# Substitutions in a minibinder against a pentatricopeptide repeat protein

The target is a pentatricopeptide repeat-containing protein from Mesangiospermae.

Target sequence: MILTCKLISNDIKLPLGIALVDMYAKCGQLQKSRMVFDSMTEKDGICWNAMISGYGMNGYAESALEIFRRMEESNVMPNEITFLCLLSADAGLAEEGKYVFARMLSYSLNPNLNHYTCMVDLLGRSGNLQEAKAMVLSMPMSPDNGVWGALLGHCKTYNQVEMRISIATYVINSEPENDGYYILLANLYSSIGRWEEAENVRRAMKERCSTGKKAAWSVL

Starting binder sequence: SAEEERQLAAAIRYAQDVLRDLERETGPLDERAFSRSLRRKVRRYEGGDAEVRAAEEEIAFMLRYAQRAYPDDPRGAVIRLVRLLIEFLRS

Modelled complex:
């Protein structure tokens, strides 16, 4: 068809080209997405990231890495979004994720909370729970509920009750007004018959979460 | 070829007609109703010439894409994409 041939064989301007690459990939037309991408003579970082994301979300993590290597050979520098697309790729492997993370650091880019969540998911899916925990504990910024949730979720999947207790205890000590982790910790202690510890956690929650809101009153 | 040029011109007119409908309507974009409108409109162009059907398919992709990529204003996103398509096809 003439219209399709024009779209895949002509030098499409970046706004339309980027949209077509992303649109075709999200609509399950990955071959058309790649044909548009290949036909564009000028590509910016958004264009490269759209193609990498297209492969990653469709389960072609190796193809996403190949596009990334071609991006590195070009005059276009990878950015934080590039590495997020690579780390979030479906069917991505822990060893590939470690490589990608190291490459990000080699570009002097600082991983954000989303990059760490993706790494925790990669390590957790492979059962590397101690590595995932070590990464979270060594992060240069405070983990958010997304990072903790990913770590605890994989620990739950692998039935690591003692590790979940360790993590919840750490979070409570770091964020004493976060009542969700008190509930989790009490339930974990109860699940292994440590009733006294469960009761102590529930009492601490009542004091710290209620007192946290009423702590301003203690200065009166 | 002259026949190919006529079919492409019909696809451009189809896309322009779709653009007018999008610009005239207000409120939330109803994907199912608009998709039916796209398919119905194809019949008005020489029984659905190959290039008109290709344009319908591309605009249908734009509609699905806009709902996910631009949830705050999917109608505006489709309008912009169809304008870019028309500009490209005329170049």
């Amino acid at each position: 068809m003439i219209l399709t041939c024009k779209l895949i064989s002509n030098d499409i301007k970046l706004p339309l080209g980027i949209a077509l690459v992303d649109m075709y990939a999200k609509c399950g037309q990955l071959q058309k997405s790649r044909m548009v991408f290949d036909s564009m003579t000028e590509k910016d970082g958004i264009c490269w990231n759209a193609m990498i994301s297209g492969y990653g979300m469709n389960g072609y993590a190796e193809s996403a890495l190949e596009i990334f290597r071609r991006m590195e050979e070009s005059n276009v520098m990878p950015n934080e979004i590039t590495f997020l697309c690579l780390l979030s790729a479906d069917a991505g492997l822990a060893e590939e994720g470690k490589y990608v993370f190291a490459r990000m650091l080699s570009y002097s880019l600082n991983p954000n909370l989303n990059h760490y969540t993706c790494m925790v998911d990669l390590l957790g899916r492979s059962g590397n729970l101690q590595e995932a925990k070590a990464m979270v504990l060594s992060m240069p910024m405070s983990p958010d509920n997304g990072v903790w949730g990913a770590l605890l979720g994989h620990c739950k999947t692998y039935n690591q009750v003692e590790m979940r207790i360790s993590i919840a205890t750490y979070v409570i000590n770091s964020e004493p007004e976060n009542d969700g982790y008190y509930i989790l910790l009490a339930n974990l202690y109860s699940s292994i018959g440590r009733w006294e510890e469960a009761e102590n956690v529930r009492r601490a929650m009542k004091e710290r979460c209620s007192t946290g809101k009423k702590a301003a009153w203690s200065v009166l | 070829s002259a026949e190919e040029e006529r079919q492409l011109a019909a696809a451009i007119r189809y896309a322009q007609d779709v653009l007018r409908d999008l610009e005239r309507e207000t409120g939330p974009l109803d994907e199912r109703a608009f998709s039916r409108s796209l398919r119905r409109k194809v019949r008005r162009y020489e029984g659905g010439d190959a290039e008109v059907r290709a344009a319908e398919e591309e605009i249908a992709f734009m509609l699905r894409y806009a709902q996910r990529a631009y949830p705050d204003d999917p109608r505006g996103a489709v309008i912009r994409l169809v304008r870019l398509l028309i500009e490209f096809l005329r170049s």

All structures and effects on binding described here come from computational prediction, not laboratory measurement.

## Step 1. Ala54Glu, Phe61Leu and Leu85Tyr

With Ala54Glu, Phe61Leu and Leu85Tyr in the starting binder, predicted binding goes up. In helix 3, Ala54 touches only target Met1, whereas glutamate also reaches Leu3 and hydrogen-bonds to the backbone and side chain of Thr4. Leu61 keeps phenylalanine's contacts with target Met23, Tyr24 and Cys27 but gives up Gln29. In helix 4, Tyr85 trades packing against target Leu7 for glancing contact with Leu3 and Leu16.

The new hydrogen bonds are a plausible source of the gain, although no substitution is tested alone. This variant becomes the parent, the design on which further changes are made.

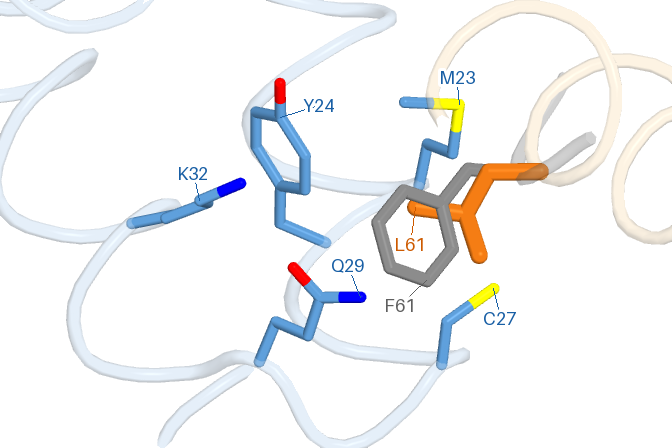
Binder Phe61Leu beside target Met23, Tyr24, Cys27 and Gln29, with the old side chain gray, the new one orange and target residues blue. Each close-up shows one of several predicted models, with close polar atoms joined by dashes; some don't hold up in repeat predictions, and the text doesn't count them.

## Step 2. Glu54His and Leu81Ser

Carrying Glu54His and Leu81Ser, the binder is predicted to be severely impaired, and no reliable complex emerges. Histidine lacks the carboxylate that engages target Thr4. Leu81, in helix 4, only grazes target Ala19, but a small polar replacement might weaken the binder's own packing. The parent stays.

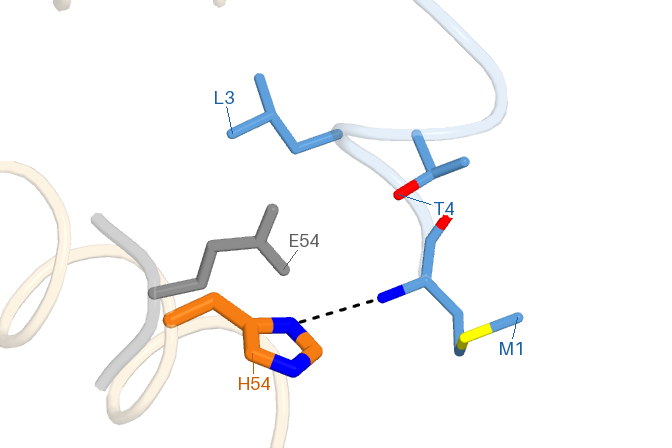
Binder Glu54His near target Met1, Leu3 and Thr4.

## Step 3. Glu51Tyr and Leu61His

With Glu51Tyr and Leu61His, predicted affinity falls sharply. In helix 3, Glu51 hydrogen-bonds to the backbone of target Ile2 and Leu3, while tyrosine merely rests against Ile2. Binder Glu54 takes over those bonds but releases the backbone of target Thr4. His61 gains a hydrogen bond to target Gln29 and loses Tyr24, perhaps a poor exchange on a largely nonpolar patch. Neither substitution is kept.

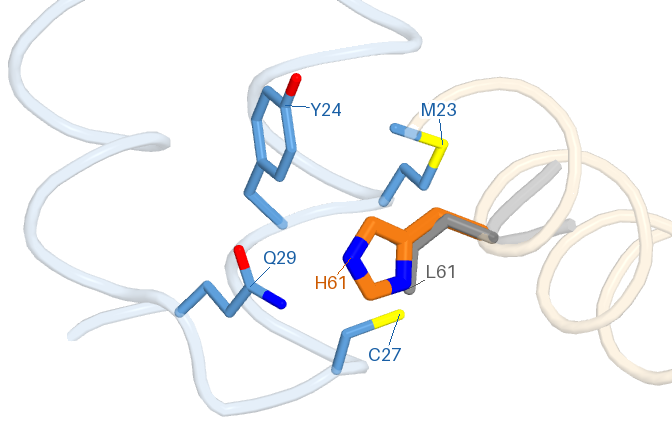
Binder Leu61His beside target Met23, Tyr24, Cys27 and Gln29.

## Step 4. Met62Val and Ser91Trp

The Met62Val, Ser91Trp variant is modelled as binding far less tightly than the parent, with no dependable placement on the target. In the parent, Met62 of helix 3 lies against target Met23, and the terminal Ser91 hydrogen-bonds to target Lys6 through its backbone. Short, branched valine may fail to reach Met23, or tryptophan may crowd the binder's end. Both are discarded.

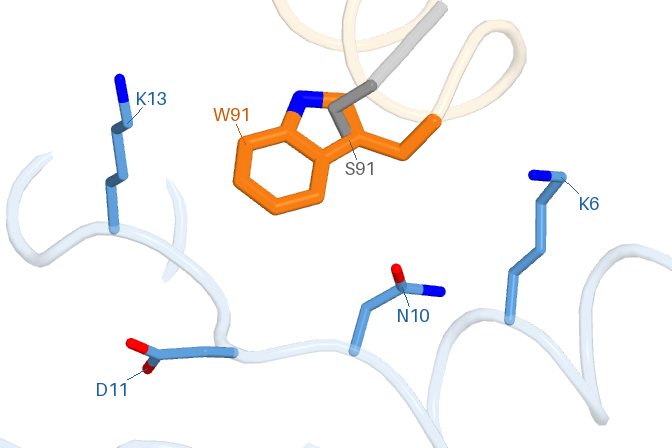
Binder Ser91Trp near target Lys6, Asn10, Asp11 and Lys13.

## Step 5. Leu61Tyr and Leu84Val

Leu61Tyr with Leu84Val is expected to weaken binding greatly, and the binder's position becomes uncertain. Tyrosine adds bulk and a hydroxyl at the patch around target Met23. Valine shortens a helix 4 side chain that meets target Pro15 and Leu16. Either could disturb the fit, and the parent is retained.

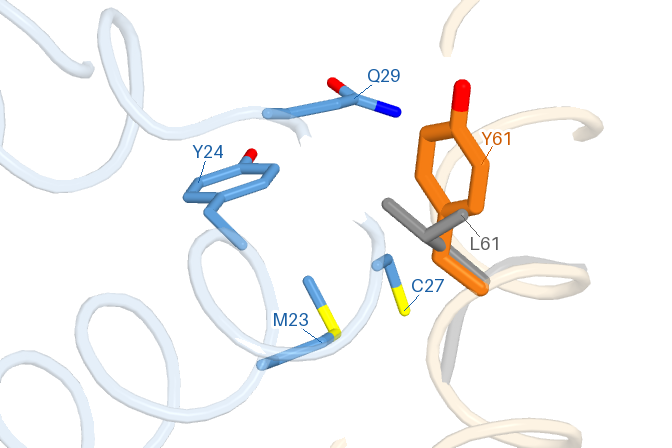
Binder Leu61Tyr near target Met23, Tyr24, Cys27 and Gln29, with the variant laid onto the parent's pose.

## Step 6. Tyr65Arg and Ser91Lys

Introduced into the parent, Tyr65Arg and Ser91Lys produce a large predicted loss in binding. Tyr65, in helix 3, hydrogen-bonds to target Asp22 and lies against Met23 and Lys26. In the variant the binder shifts, and arginine leaves Asp22 and Lys26 to bond with target Gln29, close to the like charge of Lys32. Lys91 only brushes target Lys13.

Losing the tyrosine's contacts and adding charge repulsion could both contribute. The pair is dropped.

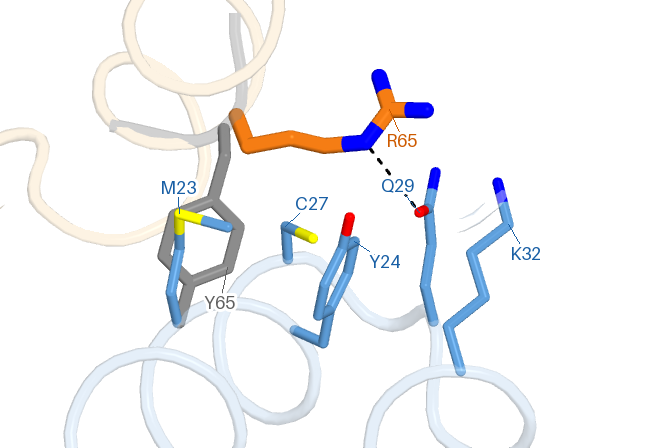
Binder Tyr65Arg near target Met23, Tyr24, Cys27, Gln29 and Lys32, with the parent laid onto the new pose.

## Step 7. Leu61Tyr and Leu84Met

With Leu61Tyr and Leu84Met, computed binding goes down. Tyr61 keeps leucine's partners and adds a hydrogen bond to target Gln29, while Met84 holds target Leu16 but loses Pro15. Binder Glu51 and Glu54 also lose bonds to the backbone of target Leu3 and Thr4, respectively.

Tyrosine can therefore be accommodated in the model, but its extra bond apparently does not offset the losses. The parent stands.

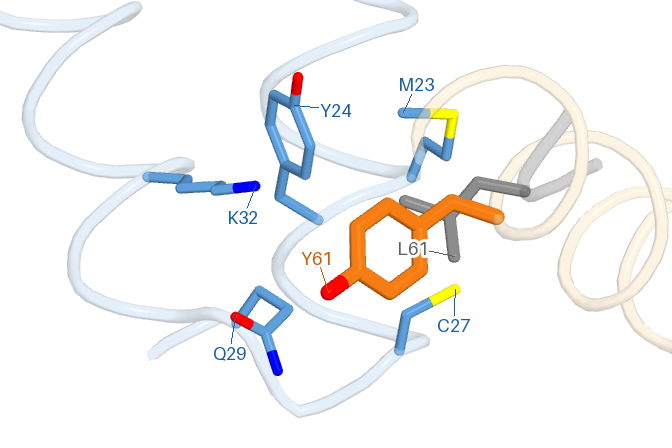
Binder Leu61Tyr beside target Met23, Tyr24, Cys27, Gln29 and Lys32.

## Step 8. Leu61Tyr and Leu81Ala

Carrying Leu61Tyr and Leu81Ala, the binder is expected to fare far worse than the parent, and it finds no credible binding position. Because Tyr61 still allows a complex in step 7, suspicion also falls on Ala81. Leu81 has little target contact to lose, so its bulk may instead support the binder's fold. Neither change is adopted.

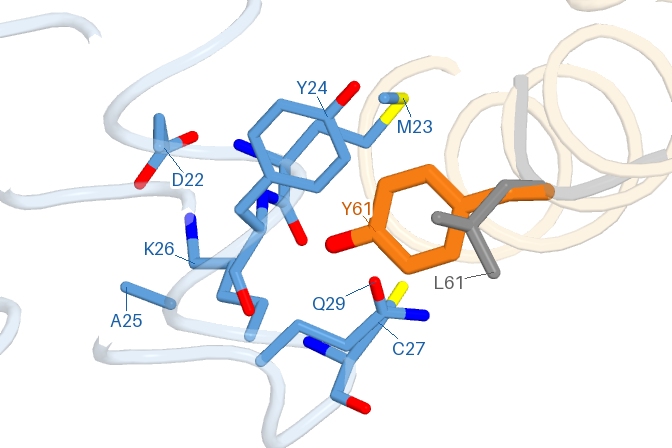
Binder Leu61Tyr near target Met23, Tyr24, Cys27 and Gln29, with the variant laid onto the parent's pose.

## Step 9. Asp49Ser and Glu51Gly

Given Asp49Ser and Glu51Gly, affinity is predicted to increase. Loop position 49 has no lasting target contact before or after. Gly51 gives up glutamate's bonds to the backbone of target Ile2 and Leu3, and binder Glu54 takes them over while losing its bond to the Thr4 side chain.

Unlike in step 3, Glu54 also keeps the backbone of target Thr4. One carboxylate may suit this helix start, with its exposed amide groups, better than a cluster of acids. The variant becomes the parent.

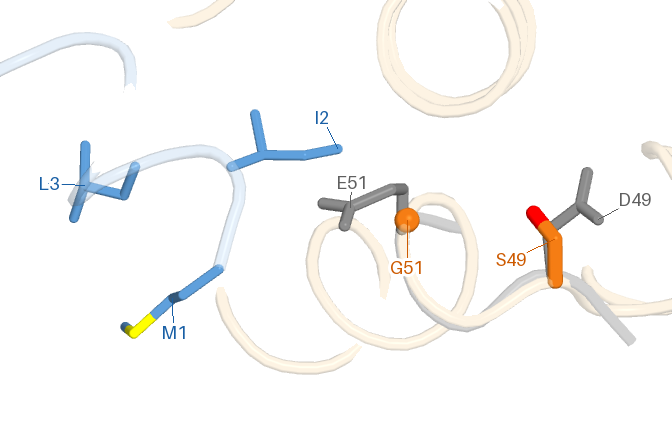
Binder Glu51Gly and Asp49Ser, shown with target Met1, Ile2 and Leu3.

## Step 10. Arg36Ala and Phe88His

The Arg36Ala, Phe88His variant forms a tighter predicted complex than the parent. Position 36, in helix 2, makes no steady contact with the target. In helix 4, His88 keeps phenylalanine's contacts with target Leu7, Asn10, Ile12 and Leu16, loses Leu3 and Lys6, and hydrogen-bonds to the Leu7 backbone. Binder Glu54 regains the target Thr4 side chain, Tyr85 settles against target Leu7, and binder Leu8 meets target Lys6.

A ring that both packs and hydrogen-bonds seems suited to this partly polar site, though Ala36 may contribute indirectly. Both substitutions enter the parent.

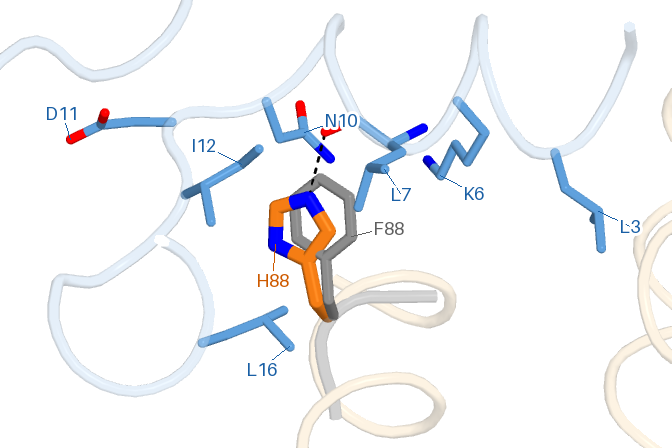
Binder Phe88His among target Lys6, Leu7, Asn10, Ile12 and Leu16.

## Step 11. Asp17Ser and Val42Pro

Asp17Ser with Val42Pro is expected to leave binding about as it is. The positions lie in helices 1 and 2, and neither engages the target before or after. Proline can disrupt a helix, but no net cost appears here. The parent is kept.

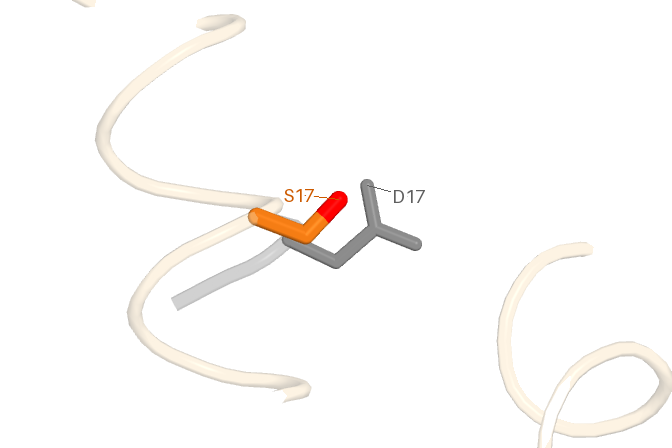
Binder Asp17Ser, with no target residue close enough to be drawn.

## Step 12. Ala50Pro and Pro74Ala

Introduced into the parent, Ala50Pro and Pro74Ala produce essentially no change in predicted binding. These positions, in helices 3 and 4, have no steady target partner with either side chain, which probably explains the tolerance. They are not carried forward.

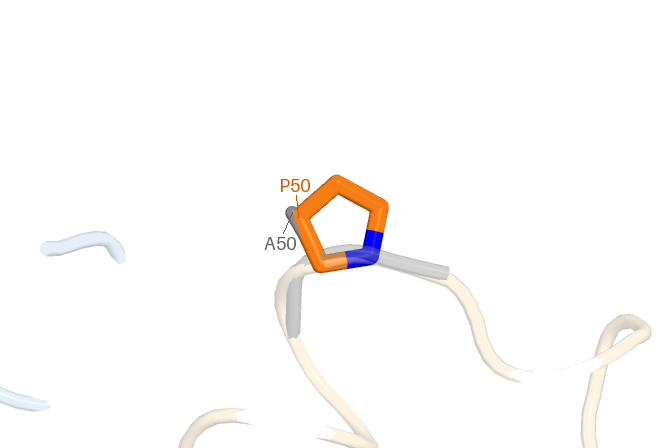
Binder Ala50Pro, with no target residue near enough to be drawn.

## Step 13. Glu58His and Leu61Ile

With Glu58His and Leu61Ile, modelled binding drops steeply. In helix 3, His58 preserves glutamate's packing and hydrogen bond with target Tyr24 but loses its salt bridge to Lys32. Ile61 retains only target Met23, surrendering Tyr24 and Cys27. The missing charge and isoleucine's branching near the backbone may both matter. The parent remains.

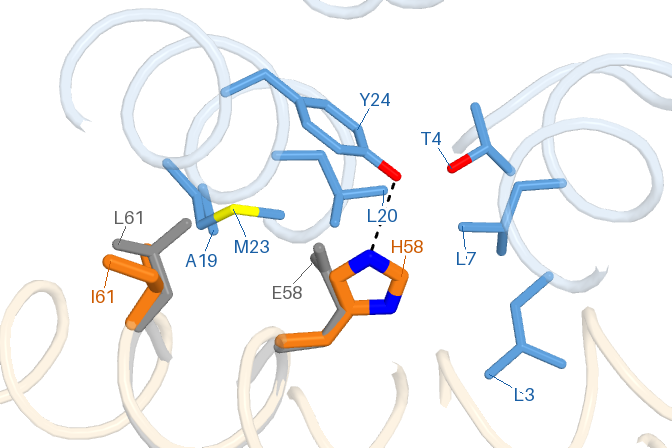
Binder Glu58His and Leu61Ile near target Leu7, Leu20, Met23 and Tyr24, with the parent laid onto the new pose.

## Step 14. Glu54Leu, Met62Arg and Leu81Asn

Carrying Glu54Leu, Met62Arg and Leu81Asn, the binder is predicted to be greatly weakened, with no trustworthy docking arrangement. Leucine's side chain cannot accept hydrogen bonds from target Ile2, Leu3 or Thr4. Arginine brings charge to a nonpolar contact with target Met23, and asparagine makes position 81 polar. Their shares cannot be separated, and none is kept.

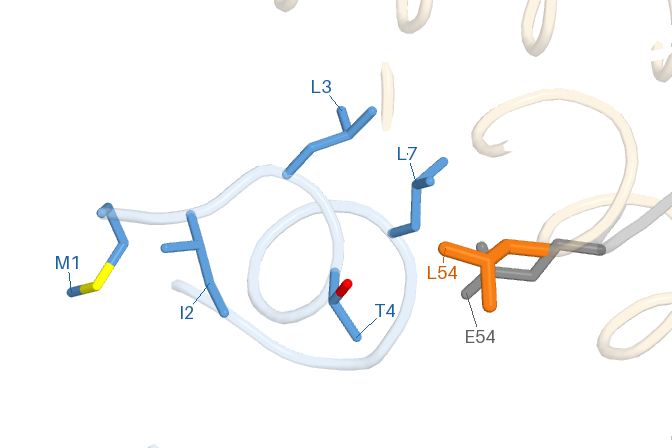
Binder Glu54Leu near target Met1, Ile2, Leu3 and Thr4.

## Step 15. Arg64Lys and Ser91Lys

Given Arg64Lys and Ser91Lys, predicted affinity stays about the same. Lys64, in helix 3, loses only arginine's faint contact with target Cys27. Lys91 keeps the backbone bond to target Lys6 but not to Asn10. This tolerance points to Tyr65Arg as the likelier cause of the loss in step 6, although the parent differs. Neither substitution is adopted.

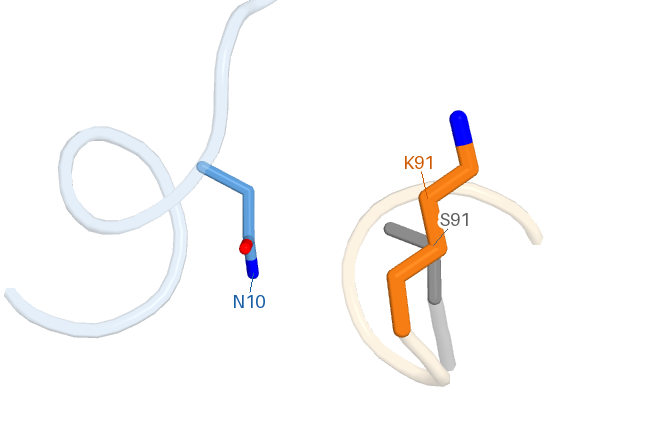
Binder Ser91Lys near target Asn10.

## What the target asks of a binder

The best design comes from step 10 and is predicted to bind far better than the start, with a confidently modelled interface. It carries Arg36Ala, Asp49Ser, Glu51Gly, Ala54Glu, Phe61Leu, Leu85Tyr and Phe88His.

Final binder sequence: SAEEERQLAAAIRYAQDVLRDLERETGPLDERAFSASLRRKVRRYEGGSAGVREAEEEIALMLRYAQRAYPDDPRGAVIRLVRLYIEHLRS

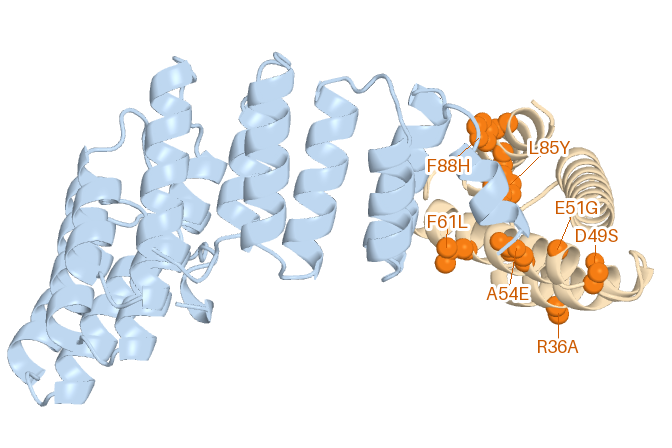
The whole final complex, with the target pale blue, the binder pale orange and side chains that differ from the start as orange spheres.

Since substitutions always come in groups, preferences at single positions are inferences. Along helix 3, the predictions favor glutamate at 54 to bond with target Ile2, Leu3 and Thr4, with glycine at 51 leaving it room. They favor glutamate at 58 for target Tyr24 and Lys32, nonpolar leucine at 61 and methionine at 62 around target Met23, and tyrosine at 65 for target Asp22 and Lys26.

Along helix 4, they favor leucine at 84 against target Leu16 and histidine at 88 to pack and hydrogen-bond at target Leu7, with Tyr85 alongside. Leucine at 81 appears worth keeping despite its slight target contact.

The predictions argue against removing the carboxylates at 54 and 58, placing histidine, tyrosine or isoleucine at 61, shortening or charging 62, putting arginine at 65, or making 81 small or polar. New hydrogen bonds to target Gln29 appear only in variants predicted to bind less well.